# Mutational analysis of a minibinder against deoxyribose-phosphate aldolase

A phenylalanine on a helix rich in acidic residues was the most distinctive feature of the site studied on deoxyribose-phosphate aldolase from Eubacteriales. All structures were computed, and each reported effect reflects a model's assessment of the interface rather than a measurement.

Target sequence: MDMKKSFVISRTDHTVLKQTASRADVEQATLIAARFKAASVCVPPCYVEDAVRAADGQIRVCGVAGFPNGYVSTDAKIFEIAGMLEDGAEEIDVVLNIGALKAGETEYVKTELEALRALTEGYILKVIAETCFLTREEKLLALKLIGDCGADFIKTSTGFGGGGATEEDVSLFKRHLPDGLKIKASGGIKTFEQAAKFLLLGCDRIGASGLLGNDFIEEEIKI

Starting minibinder, 64 residues: MSRAARQFFPDGEETEDGRERMIAFILDMIERLREVAKIEGDSEEDAEEKHAYYVSIYLERYVL

A model of the two together, with the target as the first chain:
Amino acid sequence: MDMKKSFVISRTDHTVLKQTASRADVEQATLIAARFKAASVCVPPCYVEDAVRAADGQIRVCGVAGFPNGYVSTDAKIFEIAGMLEDGAEEIDVVLNIGALKAGETEYVKTELEALRALTEGYILKVIAETCFLTREEKLLALKLIGDCGADFIKTSTGFGGGGATEEDVSLFKRHLPDGLKIKASGGIKTFEQAAKFLLLGCDRIGASGLLGNDFIEEEIKI
Amino acid sequence: MSRAARQFFPDGEETEDGRERMIAFILDMIERLREVAKIEGDSEEDAEEKHAYYVSIYLERYVL
Repeated sequence: MDMKKSFVISRTDHTVLKQTASRADVEQATLIAARFKAASVCVPPCYVEDAVRAADGQIRVCGVAGFPNGYVSTDAKIFEIAGMLEDGAEEIDVVLNIGALKAGETEYVKTELEALRALTEGYILKVIAETCFLTREEKLLALKLIGDCGADFIKTSTGFGGGGATEEDVSLFKRHLPDGLKIKASGGIKTFEQAAKFLLLGCDRIGASGLLGNDFIEEEIKI
Repeated sequence: MSRAARQFFPDGEETEDGRERMIAFILDMIERLREVAKIEGDSEEDAEEKHAYYVSIYLERYVL
């Protein structure tokens, strides 16, 4: 079955997160995401207000928290997220504490995620696992903790960890996915063909920066 | 007008409707921060202290 580019775009969080991103870059990305009817625009915390203003109600704004390293204190994540919600973000992508997960500090990770879910109740919460640093068992533990806190998505990658979304990781998550939890594949997704494959594997969102341009031609993606 | 308050007054005019939306948002956030504090606190007393702390820092966004 073929998949339309417009469908892939409708499941894409159009992303502008490079460390050099300016206010103007975020505003432009927001207008592009709205024009092509992306799922959201995904932006740095300090530019959520600018993105919301530029969106003018035409596109959802997603902000990132504790991004990309995840080892920001729980209090710092709380204040960053509260500020983004006030600024008009409707979705939050937060990086879990990768080091705490790998060290077996499961109560710390669990408690942090529960607190962040309580803070974001009624908003979309996506938790970034950063799978490129995780073993298979650690991926399953992250999946369990993220599902247990009632997050909306497990997100594979920041794009900064040296590895991105893989078919193996998405398939692993899909086989073990708790009811109500969805998958966002991100990191290294550069073509519509790649994005379409992740959607067919069972992702509900794609994180990508390079799929949208000013000149877009509707066509079928052969899978 | 503080930066935070501007979210509720898109035309720059302090309308009654905008003020009501702002107050409703602030009260909702205070309750969210109470639930967060209950989760983070080691005791009921510690949770009350954390809540007061979170609220005090959050409300600074509305100070001129």

That phenylalanine, target F79, lay against Y53, Y54 and I57 of binder helix 3. Helix 2 laid F25, M29 and V36 along a nonpolar strip formed by target I78, A82, L85, A115 and L119, while helix 1 met target E49 and D87. Each mutant was made from and compared with the working design, the best sequence up to that point.

(1) The mutant R3Y/I39S/R61S was predicted to bind much more weakly than the starting design. In helix 1, Y3 replaced salt bridges to target E49 and D87 with a hydrogen bond and packing at D87. S39 in helix 2 only grazed target E114 and A115, and S61 in helix 3 gave up salt bridges to target E86 and D87. Reduced charge pairing and packing may both have contributed.

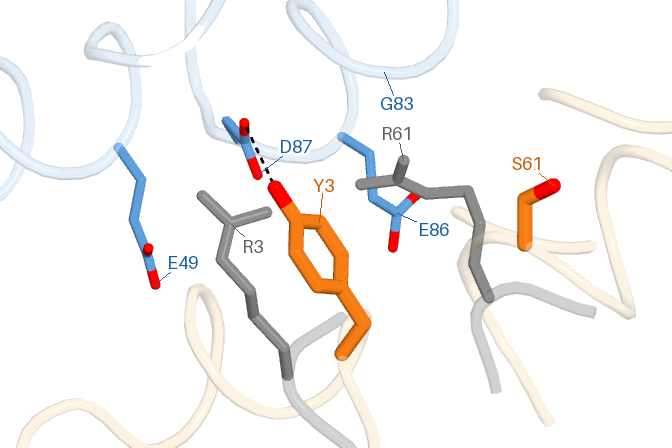
R3Y and R61S near target E49, E86 and D87, with old side chains in gray, new ones in orange and target residues in blue. Dashes in these pictures mark polar contacts in a single prediction; only those that persist from model to model count as bonds in the text.

(2) Combining R32V, L33Y and Y62T was predicted to destabilize the complex severely. R32 in helix 2 had hydrogen-bonded to the backbone of target L119 and E121, which a valine side chain cannot do. The binder adopted another pose, with V32 against target L141 and K144, Y33 bonded to target E137, and position 62 detached from target E86.

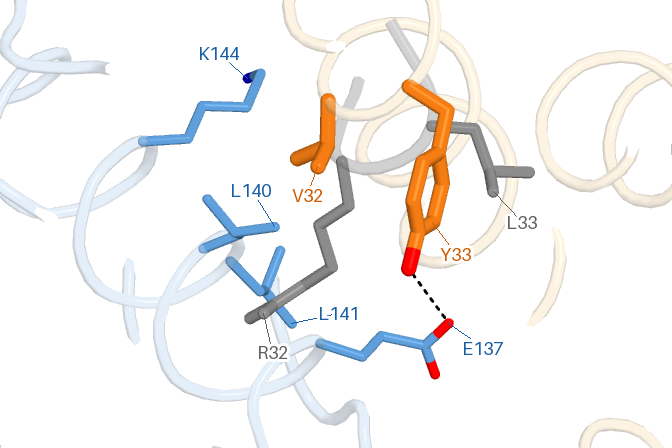
R32V and L33Y beside target E137, L141 and K144, with the old binder superimposed on the new pose.

(3) With Q7R and L27E, predicted binding was stronger, and this mutant became the working design. Position 7 in helix 1 exchanged a hydrogen bond to target E49 for bonds to the backbone of L85 and E86 and packing against G88. Arginine suits the exposed carbonyls at a helix end, making this a plausible source of the gain. Position 27 made no lasting target contact in either form, but its contribution was not isolated.

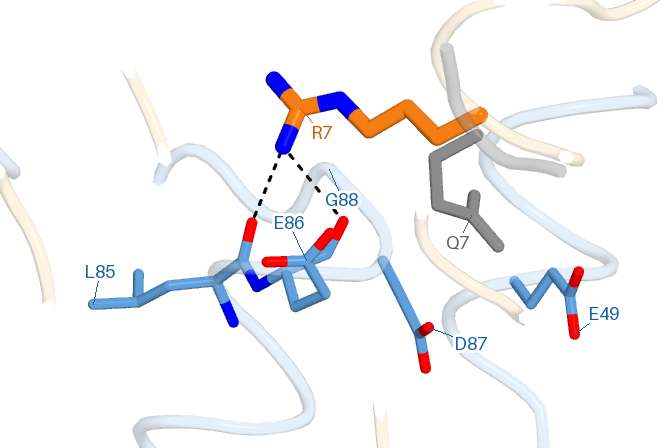
Q7R among target E49, L85, E86 and G88.

(4) F25Y with M29R was predicted to impair binding greatly. Both helix 2 residues had rested on target L85, and M29 also on A82. Their replacements turned to target E86, Y25 through a hydrogen bond and R29 through a salt bridge. R29 also bonded to the backbone of target L119, which binder R32 released. The new polar contacts apparently could not replace nonpolar packing.

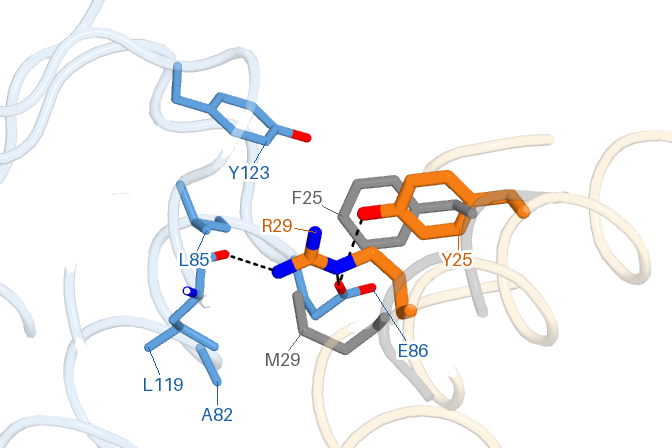
M29R and F25Y with target A82, L85, E86 and L119.

(5) The predicted effect of Y62L was negative. Leucine in helix 3 still touched target E86 but no longer G83, and binder Y58 lost a hydrogen bond to E86. Although binder R61 gained salt bridges, the larger, flat ring probably covered the glycine surface better.

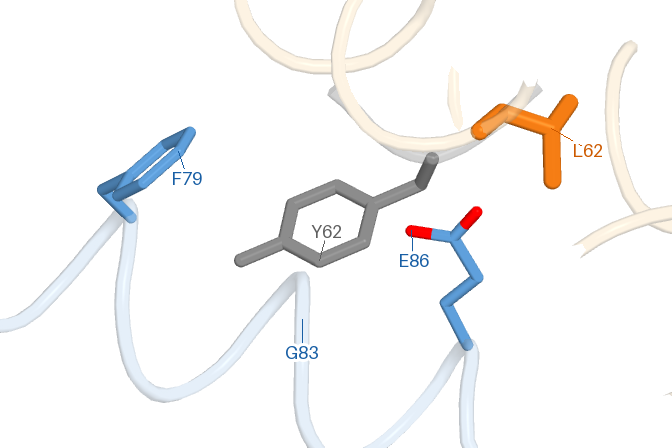
Y62L facing target F79, G83 and E86.

(6) The E40L mutant was predicted to bind more weakly. Leucine removed a negative charge on helix 2 near target D75, kept contact with A115 and added T74. These seemingly favorable changes did not explain the result. Losses elsewhere, including helix 1 salt bridges and the contact of binder Y53 with target F79, may have mattered more.

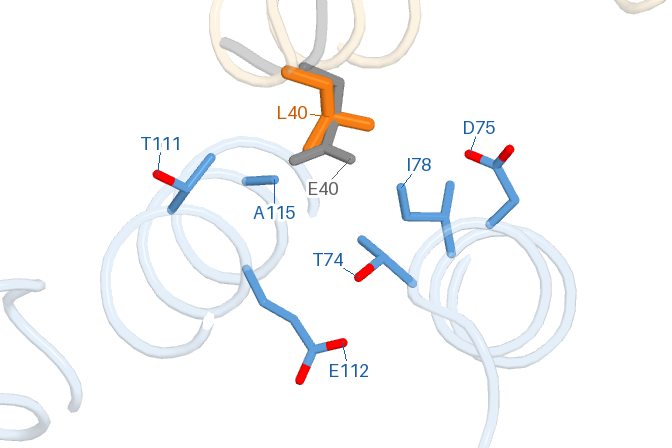
E40L near target T74, D75 and A115.

(7) Together, R3L, F25L and R32Y were predicted to destabilize the complex greatly. The original residues had supplied a salt bridge to target D87, packing on L85 and E86, and backbone bonds to L119 and E121, respectively. The mutant could not be placed reliably, so its contacts offered no explanation.

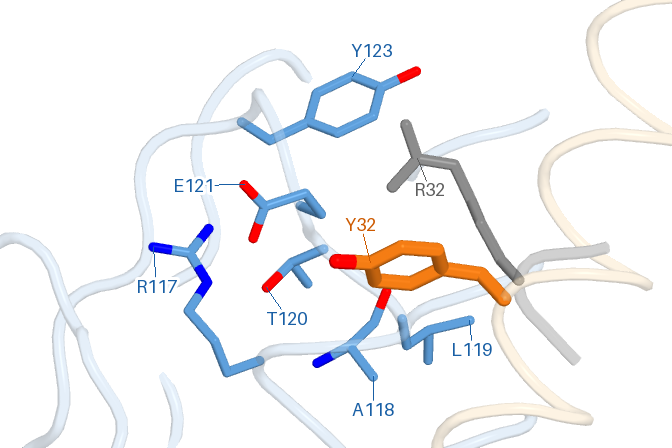
R32Y near target L119, E121 and Y123, with the mutant superimposed on the earlier design's pose.

(8) For L33F/E35H/Y54W, predicted binding was far weaker. In helix 2, F33 gained packing on target I78, A82 and L119, and H35 on A118. In helix 3, however, W54 retained only target F79, losing the tyrosine's hydrogen bond to D75 and its packing on D75 and I78. That loss, or the combined bulk of three larger residues, may have outweighed the gains.

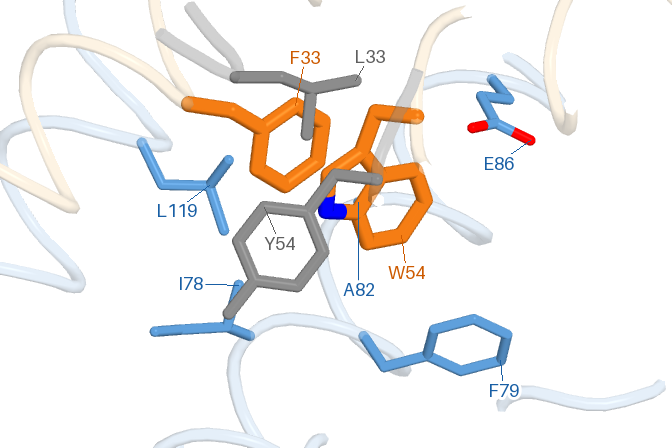
Y54W and L33F beside target I78, F79, A82 and L119, with the old binder superimposed on the new pose.

(9) R3K, R32I and E35S had a strongly negative predicted effect. No dependable pose emerged, leaving the new contacts unknown. Like the earlier valine and tyrosine mutants, this one lacked the arginine that bonded to the backbone of target L119 and E121. The pattern suggested that R32 was an anchor, although it was never mutated alone.

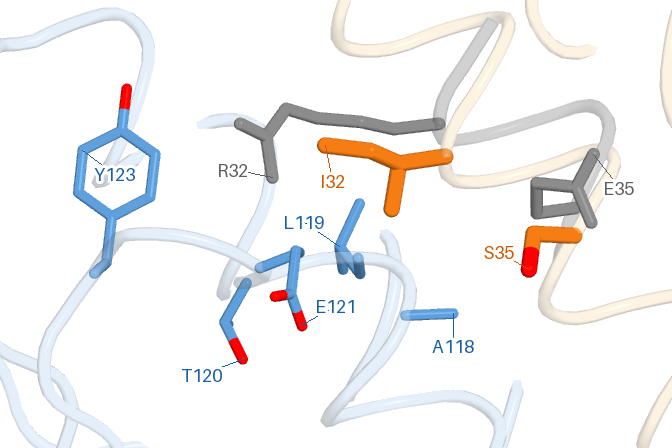
R32I and E35S near target A118, L119 and E121, with the mutant overlaid on the earlier design's pose.

(10) E40Y was predicted to impair binding. The ring relieved the like-charge pairing with target D75 and lay against T74, T111 and A115, but binder Y53 and Y54 lost packing on target F79 and D75, respectively. As with leucine, local gains seemed to come at the expense of helix 3.

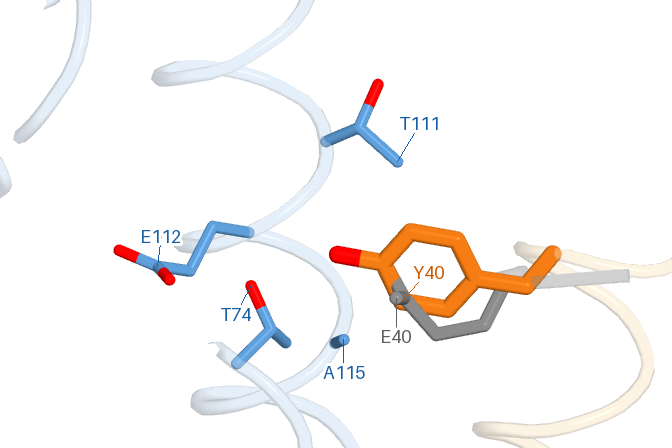
E40Y among target T74, T111 and A115.

(11) F25H alone made predicted binding much weaker. Histidine hydrogen-bonded to target E86 but left L85, just as tyrosine had. This single mutation supported the inference that position 25 needed a nonpolar ring against the target leucine.

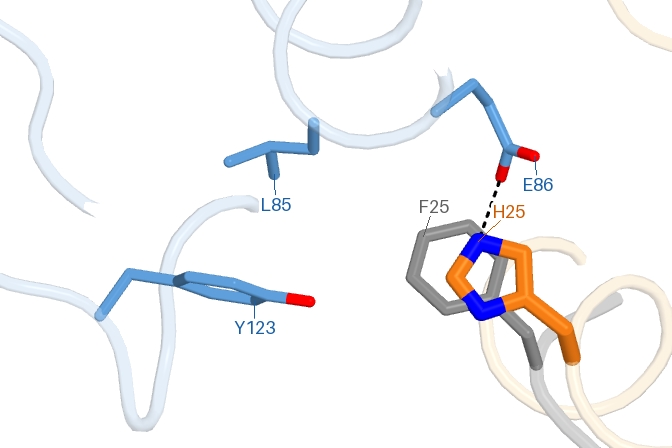
F25H with target L85, E86 and Y123.

(12) The R3H mutant was predicted to bind more tightly and was carried forward as the working design. Histidine replaced the salt bridge to target D87 with a hydrogen bond and packing. A compact polar ring may have fitted well here, but tyrosine had made similar contacts in mutant 1, alongside other mutations, so the contacts alone did not establish the reason.

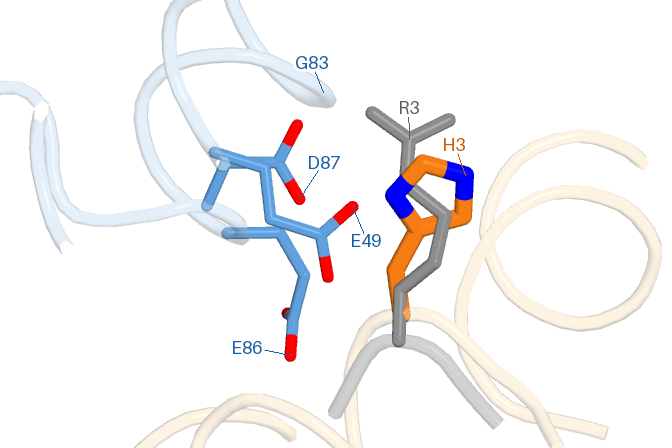
R3H near target E49, E86 and D87.

(13) I57V was predicted to destabilize the complex. Both side chains contacted target F79 from helix 3, but valine, one carbon smaller, presumably covered the ring less fully. Contacts in helix 1 also shifted, with binder H3 bonding to target E49 instead of D87 and binder R7 releasing the backbone of L85.

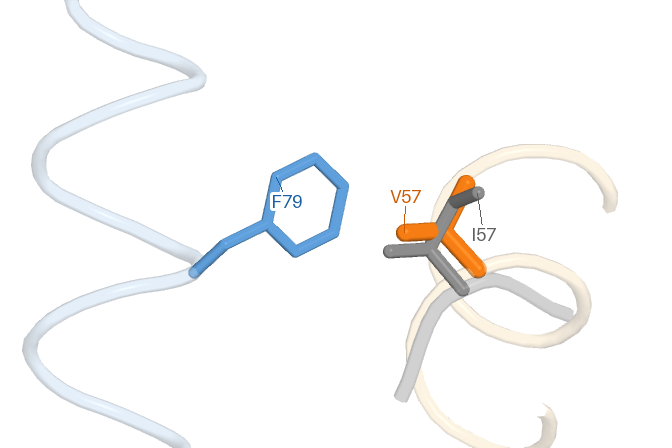
I57V beside target F79.

(14) A4N, R7G and Y54F were jointly predicted to impair binding severely. Position 4 lost a marginal contact with target E86, while G7 gave up the backbone bonds to L85 and E86, a role only partly assumed by binder R6. F54 still lay on target D75 and F79, but lost I78 and lacked the hydroxyl that had bonded to D75. The losses at either position 7 or 54 could have been responsible.

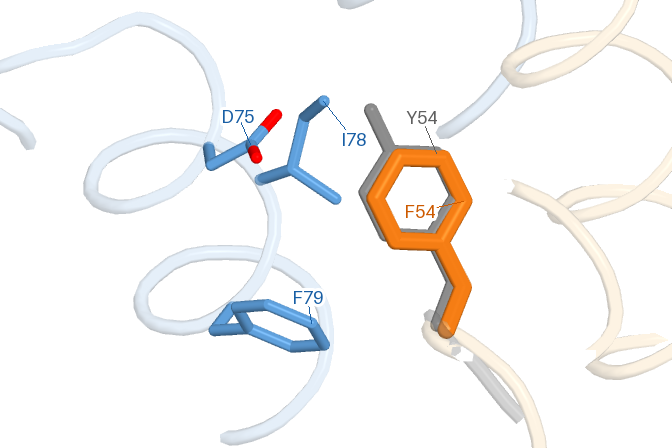
Y54F with target D75, I78 and F79.

(15) The combination E40M/D42S/R61L was predicted to stabilize the complex and became the working design. M40 removed the charge near target D75 and contacted T74 and A115. Loop position 42 stayed clear of the target, and L61 brushed target F79, whereas R61 had no stable contact in the preceding working design. Unlike the leucine and tyrosine mutants at position 40, this one kept binder Y53 on F79. Methionine's flexibility may have allowed this, although the gain could not be assigned to one mutation.

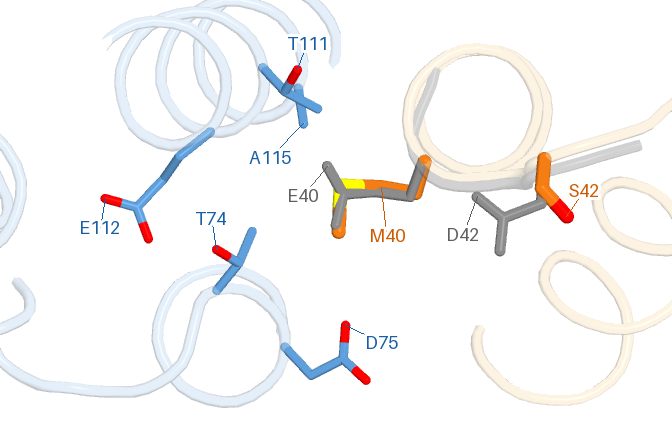
E40M and D42S near target T74, D75 and A115.

Mutant 15 was the best design overall. It carried R3H, Q7R, L27E, E40M, D42S and R61L, had a confidently modelled interface, and was predicted to bind far more tightly than the starting design.

Final sequence: MSHAARRFFPDGEETEDGRERMIAFIEDMIERLREVAKIMGSSEEDAEEKHAYYVSIYLELYVL

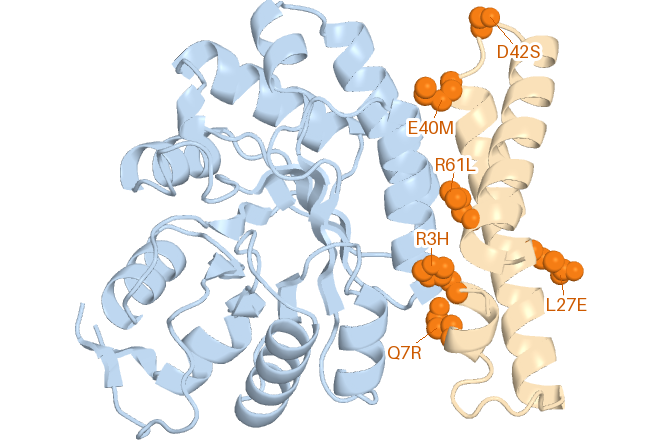
The final complex, with the target in pale blue, the binder in pale orange and side chains that differ from the start as orange spheres.

Overall, the predictions favored a nonpolar center bordered by hydrogen-bond donors. In the center, binder F25 and M29 covered target L85, V36 met I78 and L119, and Y53, Y54 and I57 surrounded F79, with isoleucine preferred to valine at position 57. At the border, the favored design used arginines at 7 and 32 to reach the target backbone, histidine at 3 for target E49 and D87, and tyrosines at 54 for D75 and at 62 for G83 and E86. Methionine at 40 was favored in combination with S42 and L61, whereas leucine or tyrosine alone at 40 was not. The predictions argued against polar residues at 25 and smaller ones at 57 or 62, and, from combined mutations only, against a charge at 29 or replacing R7, R32 or Y54.